Designing a nanobody against a chemoreceptor zinc-binding domain

A surface that mixes lysines and aspartates with greasy side chains asks a binder to cover hydrophobic groups without stranding charges away from water. This site on a chemoreceptor zinc-binding domain-containing protein from Bdellovibrionota posed that problem for a nanobody. Every structure and binding outcome here came from computation rather than experiment.

Target sequence: MNFDDAVKAHTAWKVKLFNYLKNPDKSLDHNIVCKDNVCDLGKWIYKVENKFSTNKNYLKLKSIHADFHKEAANIVQRIDNGEKINETDITGNNSKFNTLSNEIVSLLMQMQHLLI

Starting nanobody, numbered sequentially rather than by antibody convention: EVQLVESGGGLVQAGGSLRLFCAASGFTLSDYDVAWLRQAPGKRREWVAYIDVDGLTVYADSVRDRFTISRDNAKNTVSLQMNSLKPEDTAIYFCAAVKPSSLDGPFVLNGYDHWGQGTQVTVSS

In silico complex, binder last:
């Protein structure tokens, strides 16, 4: 797993959700978006669990990453249900989604040397 | 010619079992992540099961513990074993292949590289 690619993938979710809000074409399925073990970062998290089981940054990354996928799926489900979603719920600095996204990036930067 | 072809669909009574197969020709399926999706009449297409190139499996909650996805790279196939079938499982089942990716992967329907034509599964009460 390449950490730069993991950062790119998770920051790209902001654009994915924004575009889905503008055009809710059913191309996203909240049932798989909520899964935290399908993306490359998620696959890595579960593959190395035994190696890093007591590392505080790893445990926080695993928890925050799961919450990120849950919030992304919640946004998809709310859009599909016809709820009014503000663009700032996705892009706002204080939104739950953006806070989780920024925490993932921060933790990945702190842990980058652990993959070498 | 590049193709995915599903087989194994049919009519079965509730509680019964079916095994679906997804066979690739013209490309090497072991290089791809593979998903099964389904579409019931009047419903959106929904994801059911996923297997990556390393054999990691993930399931929709509605089929977890009843369905098993597996791959046979020697036969260039992926299969879906469906047990304890319910009338709610009635749908056209599609297999789809996607190159491993950190961006779109299985999360976006138009991100899949290859689709089969589908096989009908009908579960009678």
């Amino acid at each position: 797993m390449n950490f730069d690619d993991a950062v790119k993938a998770h920051t790209a979710w902001k654009v994915k959700l924004f575009n889905y809000l503008k055009n809710p074409d059913k191309s996203l399925d909240h049932n798989i978006v909520c899964k935290d073990n399908v993306c490359d970062l998620g696959k890595w998290i579960y593959k190395v669990e035994n190696k890093f089981s007591t590392n505080k940054n790893y445990l926080k990354l695993k928890s925050i990453h799961a919450d990120f996928h849950k919030e992304a799926a919640n946004i998809v489900q709310r859009i599909d249900n016809g709820e009014k979603i503000n663009e700032t719920d996705i892009t706002g600095n204080n939104s739950k989604f953006n806070t989780l996204s920024n925490e993932i990036v921060s933790l990945l930067m702190q842990m980058q040397h652990l993959l070498i | 010619e590049v193709q995915l072809v599903e087989s194994g669909g049919g009519l079965v009574q509730a509680g019964g079992s079916l095994r679906l197969f997804c066979a690739a020709s013209g490309f090497t399926l072991s290089d791809y992540d593979v998903a099964w999706l389904r579409q019931a009449p009047g419903k959106r297409r929904e994801w059911v099961a996923y297997i990556d190139v390393d054999g990691l499996t993930v399931y929709a909650d509605s089929v977890r513990d009843r369905f098993t996805i597996s791959r046979d790279n020697a036969k260039n196939t992926v299969s879906l074993q469906m047990n304890s079938l319910k009338p709610e499982d009635t749908a056209i089942y599609f297999c789809a292949a996607v190159k491993p990716s950190s961006l779109d992967g299985p999360f976006v329907l138009n991100g899949y590289d290859h689709w089969g034509q589908g096989t009908q599964v009908t579960v009678s009460s």

Initially, F107 in the binder's third variable loop, CDR3, sat among target W13, I32, V33, V38, C39 and H69. Binder R44, D52 and D61 formed salt bridges with target D80, K43 and K35, respectively. Each trial was built from, and compared with, the best design so far.

In trial 1, the outcome of V to A at position 58 was a large gain in predicted binding. This CDR2 valine had rested against target K35 and V38, whereas alanine only grazed N37 and V38. Less bulk may have let the surfaces settle together. The substitution was carried forward.

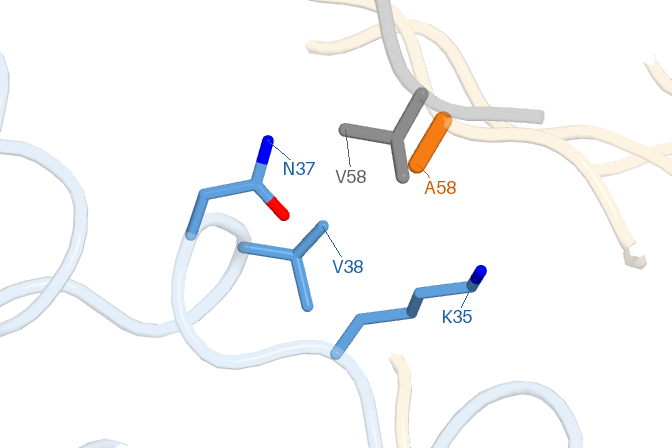
V to A at position 58 near target K35, N37 and V38, with the old side chain gray, the new orange and the target's residues blue. In every panel, a dashed line is a polar contact in that particular model; a bond that most other predictions lack is treated as absent in the text.

For trial 2, with A to I at position 58, V to W at position 108 and L to K at position 109, predicted affinity declined sharply. In CDR3, V108 had touched target K16, and L109 target S27. The variant could not be placed reliably, leaving the cause unresolved.

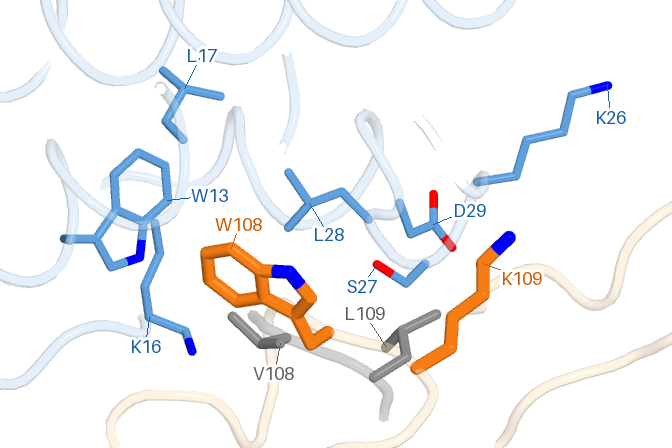
V to W at position 108 and L to K at position 109, near target K16, S27 and L28.

Upon changing P to L at position 106 in trial 3, the complex was predicted to form far less readily. The CDR3 proline had lain against target I32 and V38, and no dependable arrangement emerged with leucine. Proline's rigid ring may have supported this version of the loop.

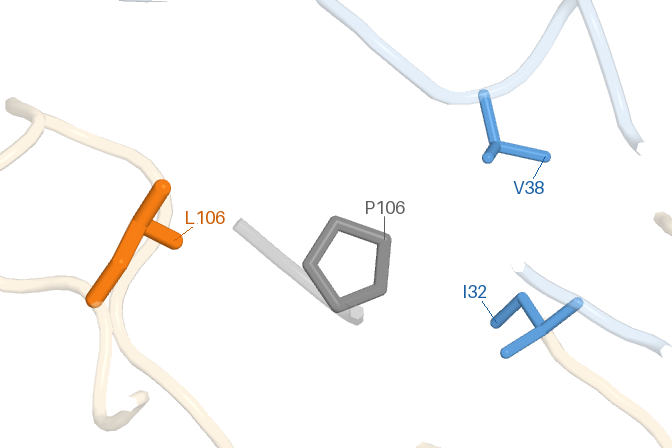
P to L at position 106, overlaid on the earlier complex beside target I32 and V38.

Trial 4 evaluated P to S at position 100, F to L at position 107 and V to W at position 108, which together hurt predicted binding. Position 100 still made no lasting contact. Leucine lost phenylalanine's reach to target V33 and H69, while tryptophan added S27 and L28. An underfilled pocket was one possible cause.

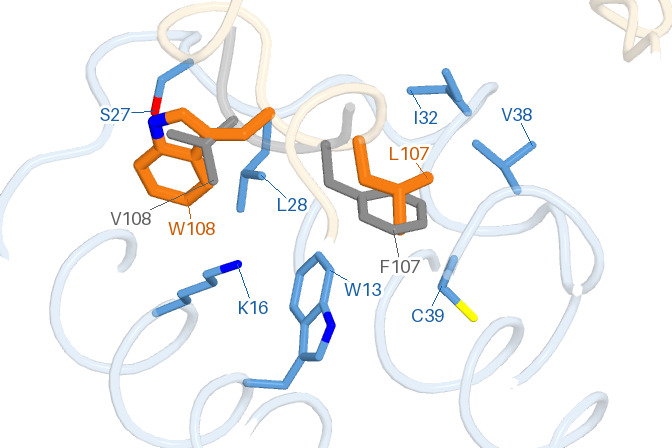
F to L at position 107 and V to W at position 108, near target W13, K16 and I32.

Trial 5, V to T at position 108, greatly weakened predicted binding. Threonine touched target L28 instead of K16, and binder L109 stopped packing against target S27. Trading a methyl for a hydroxyl probably made a poorer partner for lysine's hydrocarbon stem.

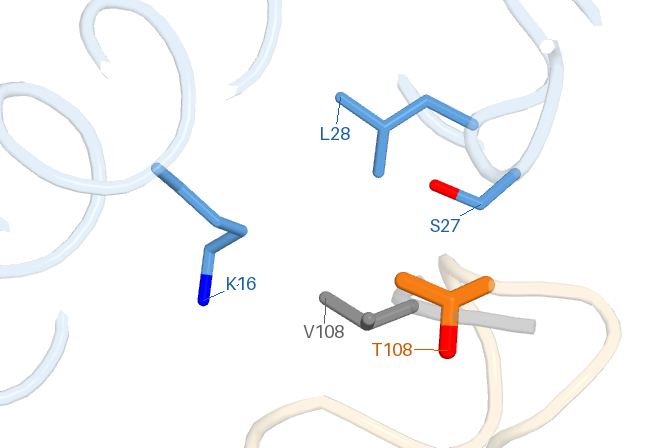
V to T at position 108, with target K16, S27 and L28.

Trial 6 changed Y to W at position 50, and predicted binding went down. Both CDR2 rings touched target V38, but tyrosine's hydrogen bond to target K43 gave way to simple packing. The hydroxyl may have suited that lysine better.

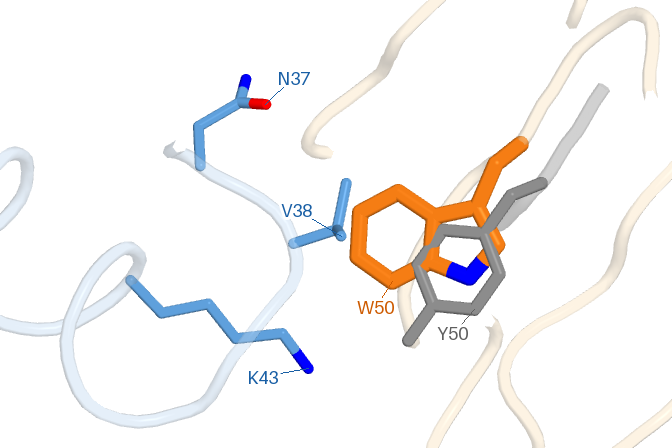
Y to W at position 50, with target N37, V38 and K43.

In trial 7, the outcome of V to S at position 108 was a loss of predicted binding. Small, polar serine gave up target K16 and only brushed S27 and L28. New contacts elsewhere, including a hydrogen bond from binder S101 to target D40, perhaps made this milder than threonine.

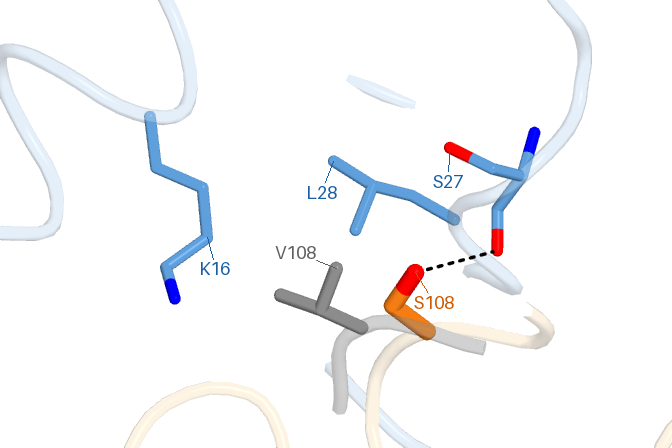
V to S at position 108, beside target K16, S27 and L28.

For trial 8, with S to G at position 30, V to I at position 98 and P to L at position 106, predicted affinity improved. Neither position 30 in CDR1 nor 98 in CDR3 consistently touched the target, and leucine kept target V38 but lost I32. Binder D104 traded its salt bridge with target K16 for contact with C39 and a hydrogen bond to the backbone of D40, despite that residue's like charge. Because leucine alone had fared badly, one or both companions probably altered how the loop sat. All three were carried forward.

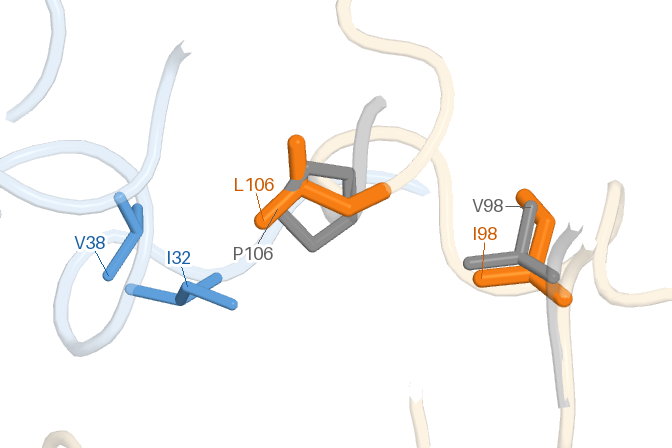
P to L at position 106 and V to I at position 98, with target I32 and V38.

Upon changing L to F at position 103, F to N at position 107 and N to K at position 110 in trial 9, the complex was predicted to form far less readily. Binder L103 had touched target D5, and N110 target S27. Polar asparagine plausibly suited phenylalanine's greasy pocket poorly, but no trustworthy placement emerged.

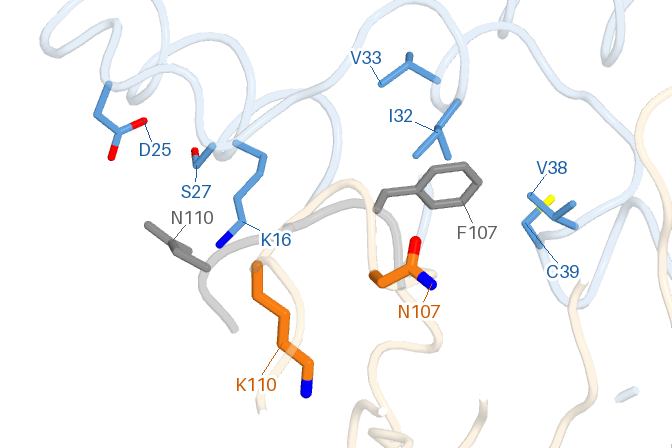
F to N at position 107 and N to K at position 110, near target S27, I32 and V38.

Trial 10 evaluated Y to M at position 59, S to T at position 102 and D to N at position 104, which badly hurt predicted binding. Methionine preserved CDR2's backbone hydrogen bond to target K35. In CDR3, threonine lost serine's hydrogen bond to target D5 but reached D40, while asparagine left target C39 and D40 for A9 and W13. That rearrangement may have been costly.

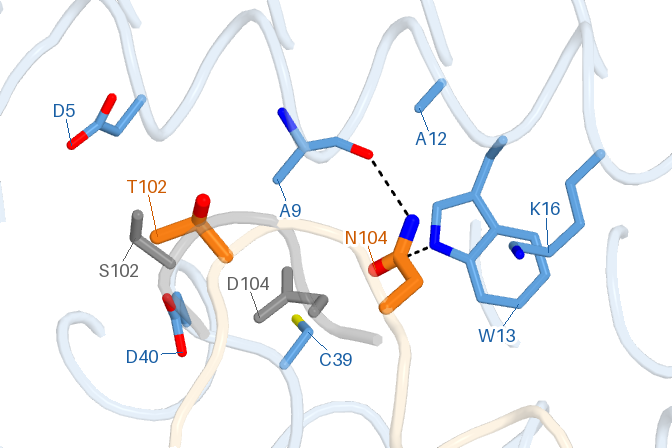
D to N at position 104 and S to T at position 102, near target D5, W13 and D40.

Trial 11 combined D to S at position 52, S to H at position 101 and L to H at position 103, greatly weakening predicted binding. Binder H101 hydrogen-bonded to target D40, and H103 stayed against target D5. Neutral serine, however, lost CDR2's salt bridge to target K43, possibly outweighing the gains.

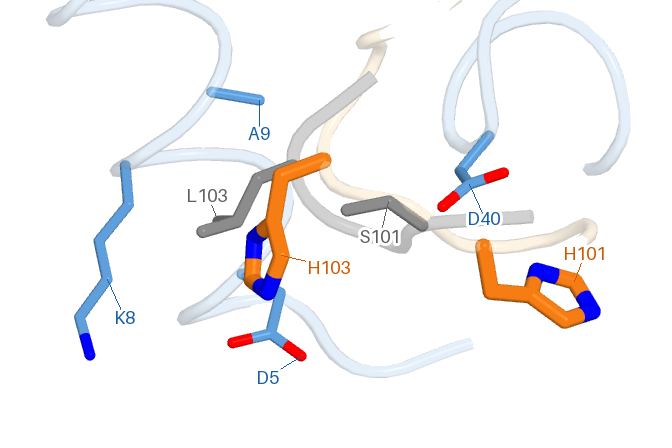
L to H at position 103 and S to H at position 101, near target D5 and D40.

Trial 12 changed A to Y at position 58, and predicted binding fell steeply. Alanine had just skimmed target V38, and the variant found no convincing fit, suggesting too little room for a ring.

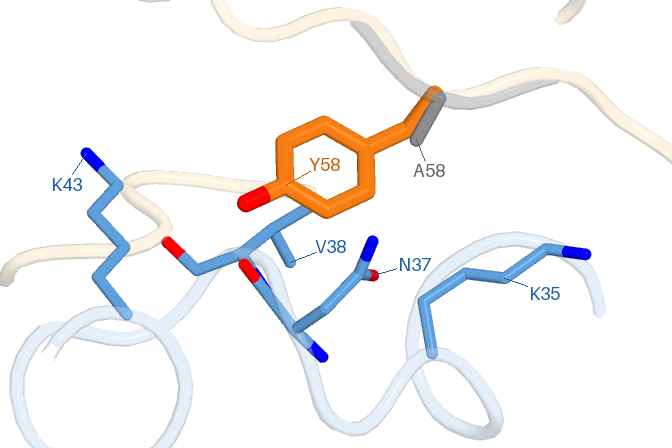
A to Y at position 58, overlaid on the earlier complex beside target K35, N37 and V38.

In trial 13, the outcome of Y to E at position 59, D to I at position 104 and L to Y at position 106 was a large loss of predicted binding. The replaced residues had contacted target K35, V38, C39 and D40. Isoleucine lacks aspartate's hydrogen-bonding side chain, but the new contacts were too uncertain to explain the result.

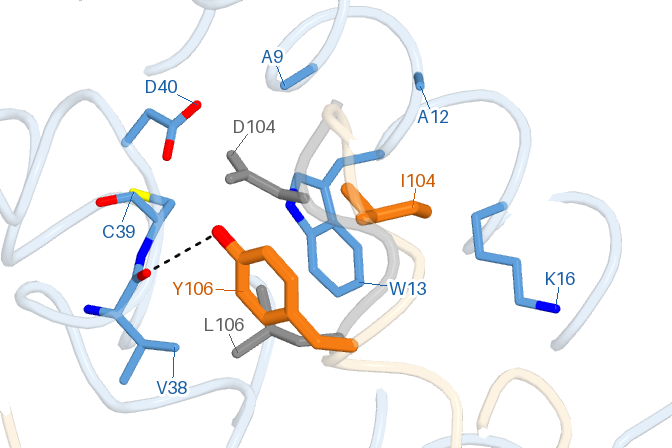
D to I at position 104 and L to Y at position 106, near target V38, C39 and D40.

For trial 14, with Y to H at position 50, F to W at position 107 and V to I at position 108, predicted affinity declined sharply. No reliable structure showed whether the old contacts, including target V38 and K16, survived. Tryptophan may have overfilled the pocket, though its effect was not isolated.

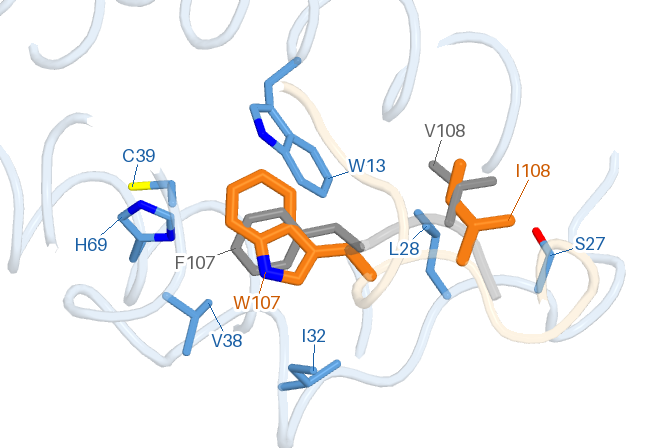
F to W at position 107 and V to I at position 108, near target W13, L28 and H69.

Upon changing F to A at position 107 in trial 15, the complex was predicted to form far less readily. The nanobody had no clear resting place, presumably because a methyl could not replace the ring nestled among target W13, I32 and their neighbours.

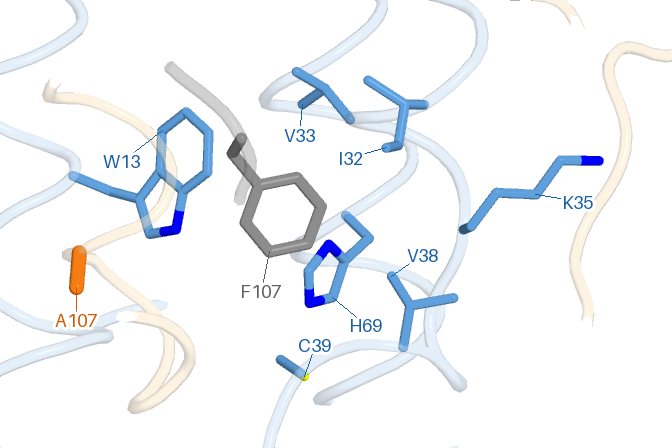
F to A at position 107, overlaid on the earlier complex among target W13, I32, V38 and H69.

Trial 16 evaluated L to F at position 103, V to T at position 108 and L to R at position 109, which badly hurt predicted binding. The originals had touched target D5, K16 and S27, respectively; their replacements could not be located with confidence. Threonine, unfavorable alone earlier, may have contributed.

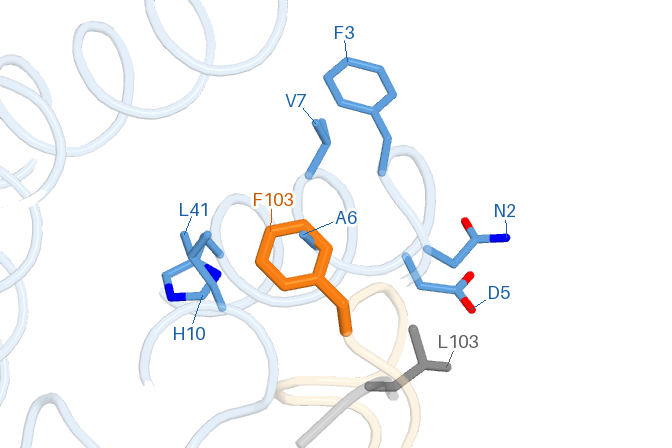
L to F at position 103, overlaid on the earlier complex near target D5, A6 and H10.

Trial 17, A to D at position 58, greatly weakened predicted binding. Unlike alanine, aspartate pressed against target K35 and hydrogen-bonded to N37, but binder R64 also approached target K35. That repulsion, or the cost of partly burying a charge, could have outweighed the added contacts.

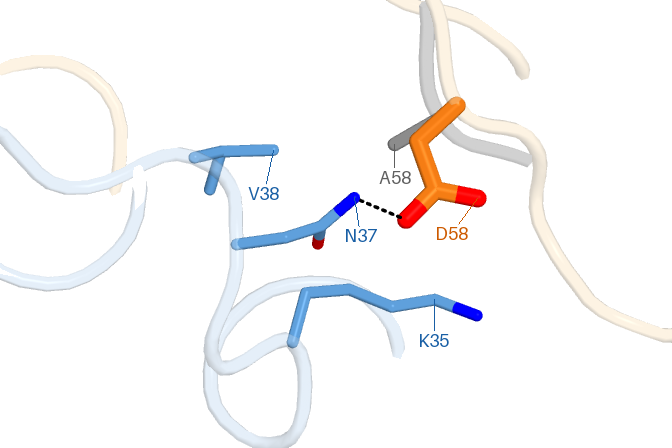
A to D at position 58, with target K35, N37 and V38.

Trial 18 changed V to I at position 108, and predicted binding went down. Both side chains leaned on target K16, so the contacts did not explain the difference.

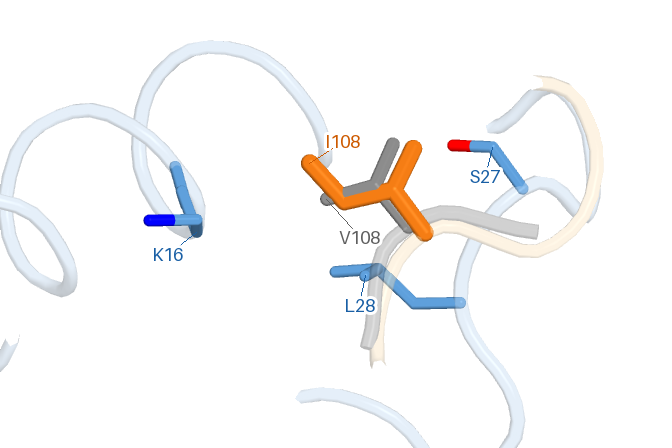
V to I at position 108, near target K16, S27 and L28.

The overall best came from trial 8, carrying G30, A58, I98 and L106, and was predicted to bind far better than the start.

Final sequence: EVQLVESGGGLVQAGGSLRLFCAASGFTLGDYDVAWLRQAPGKRREWVAYIDVDGLTAYADSVRDRFTISRDNAKNTVSLQMNSLKPEDTAIYFCAAIKPSSLDGLFVLNGYDHWGQGTQVTVSS

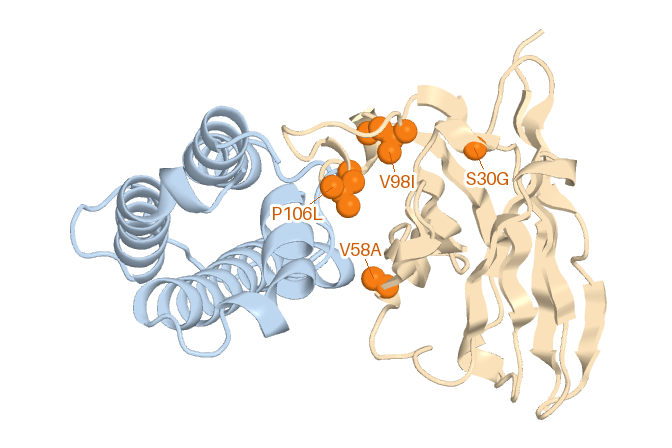
The final complex, with the target pale blue, the binder pale orange and side chains changed from the start as orange spheres.

For this target, the predictions favored phenylalanine at binder position 107 to fill the hydrophobic pocket, valine at 108 against target K16, tyrosine over tryptophan at 50, and a small alanine at 58. Leucine at 106 was favored only alongside G30 and I98. Combined substitutions more tentatively supported keeping the polar contacts of binder D52, S102 and D104. Framework R44, W47 and D61 also carried the interface but were never varied. The predictions argued against bulk or negative charge at 58, shrinking 107, and polar or larger residues at 108.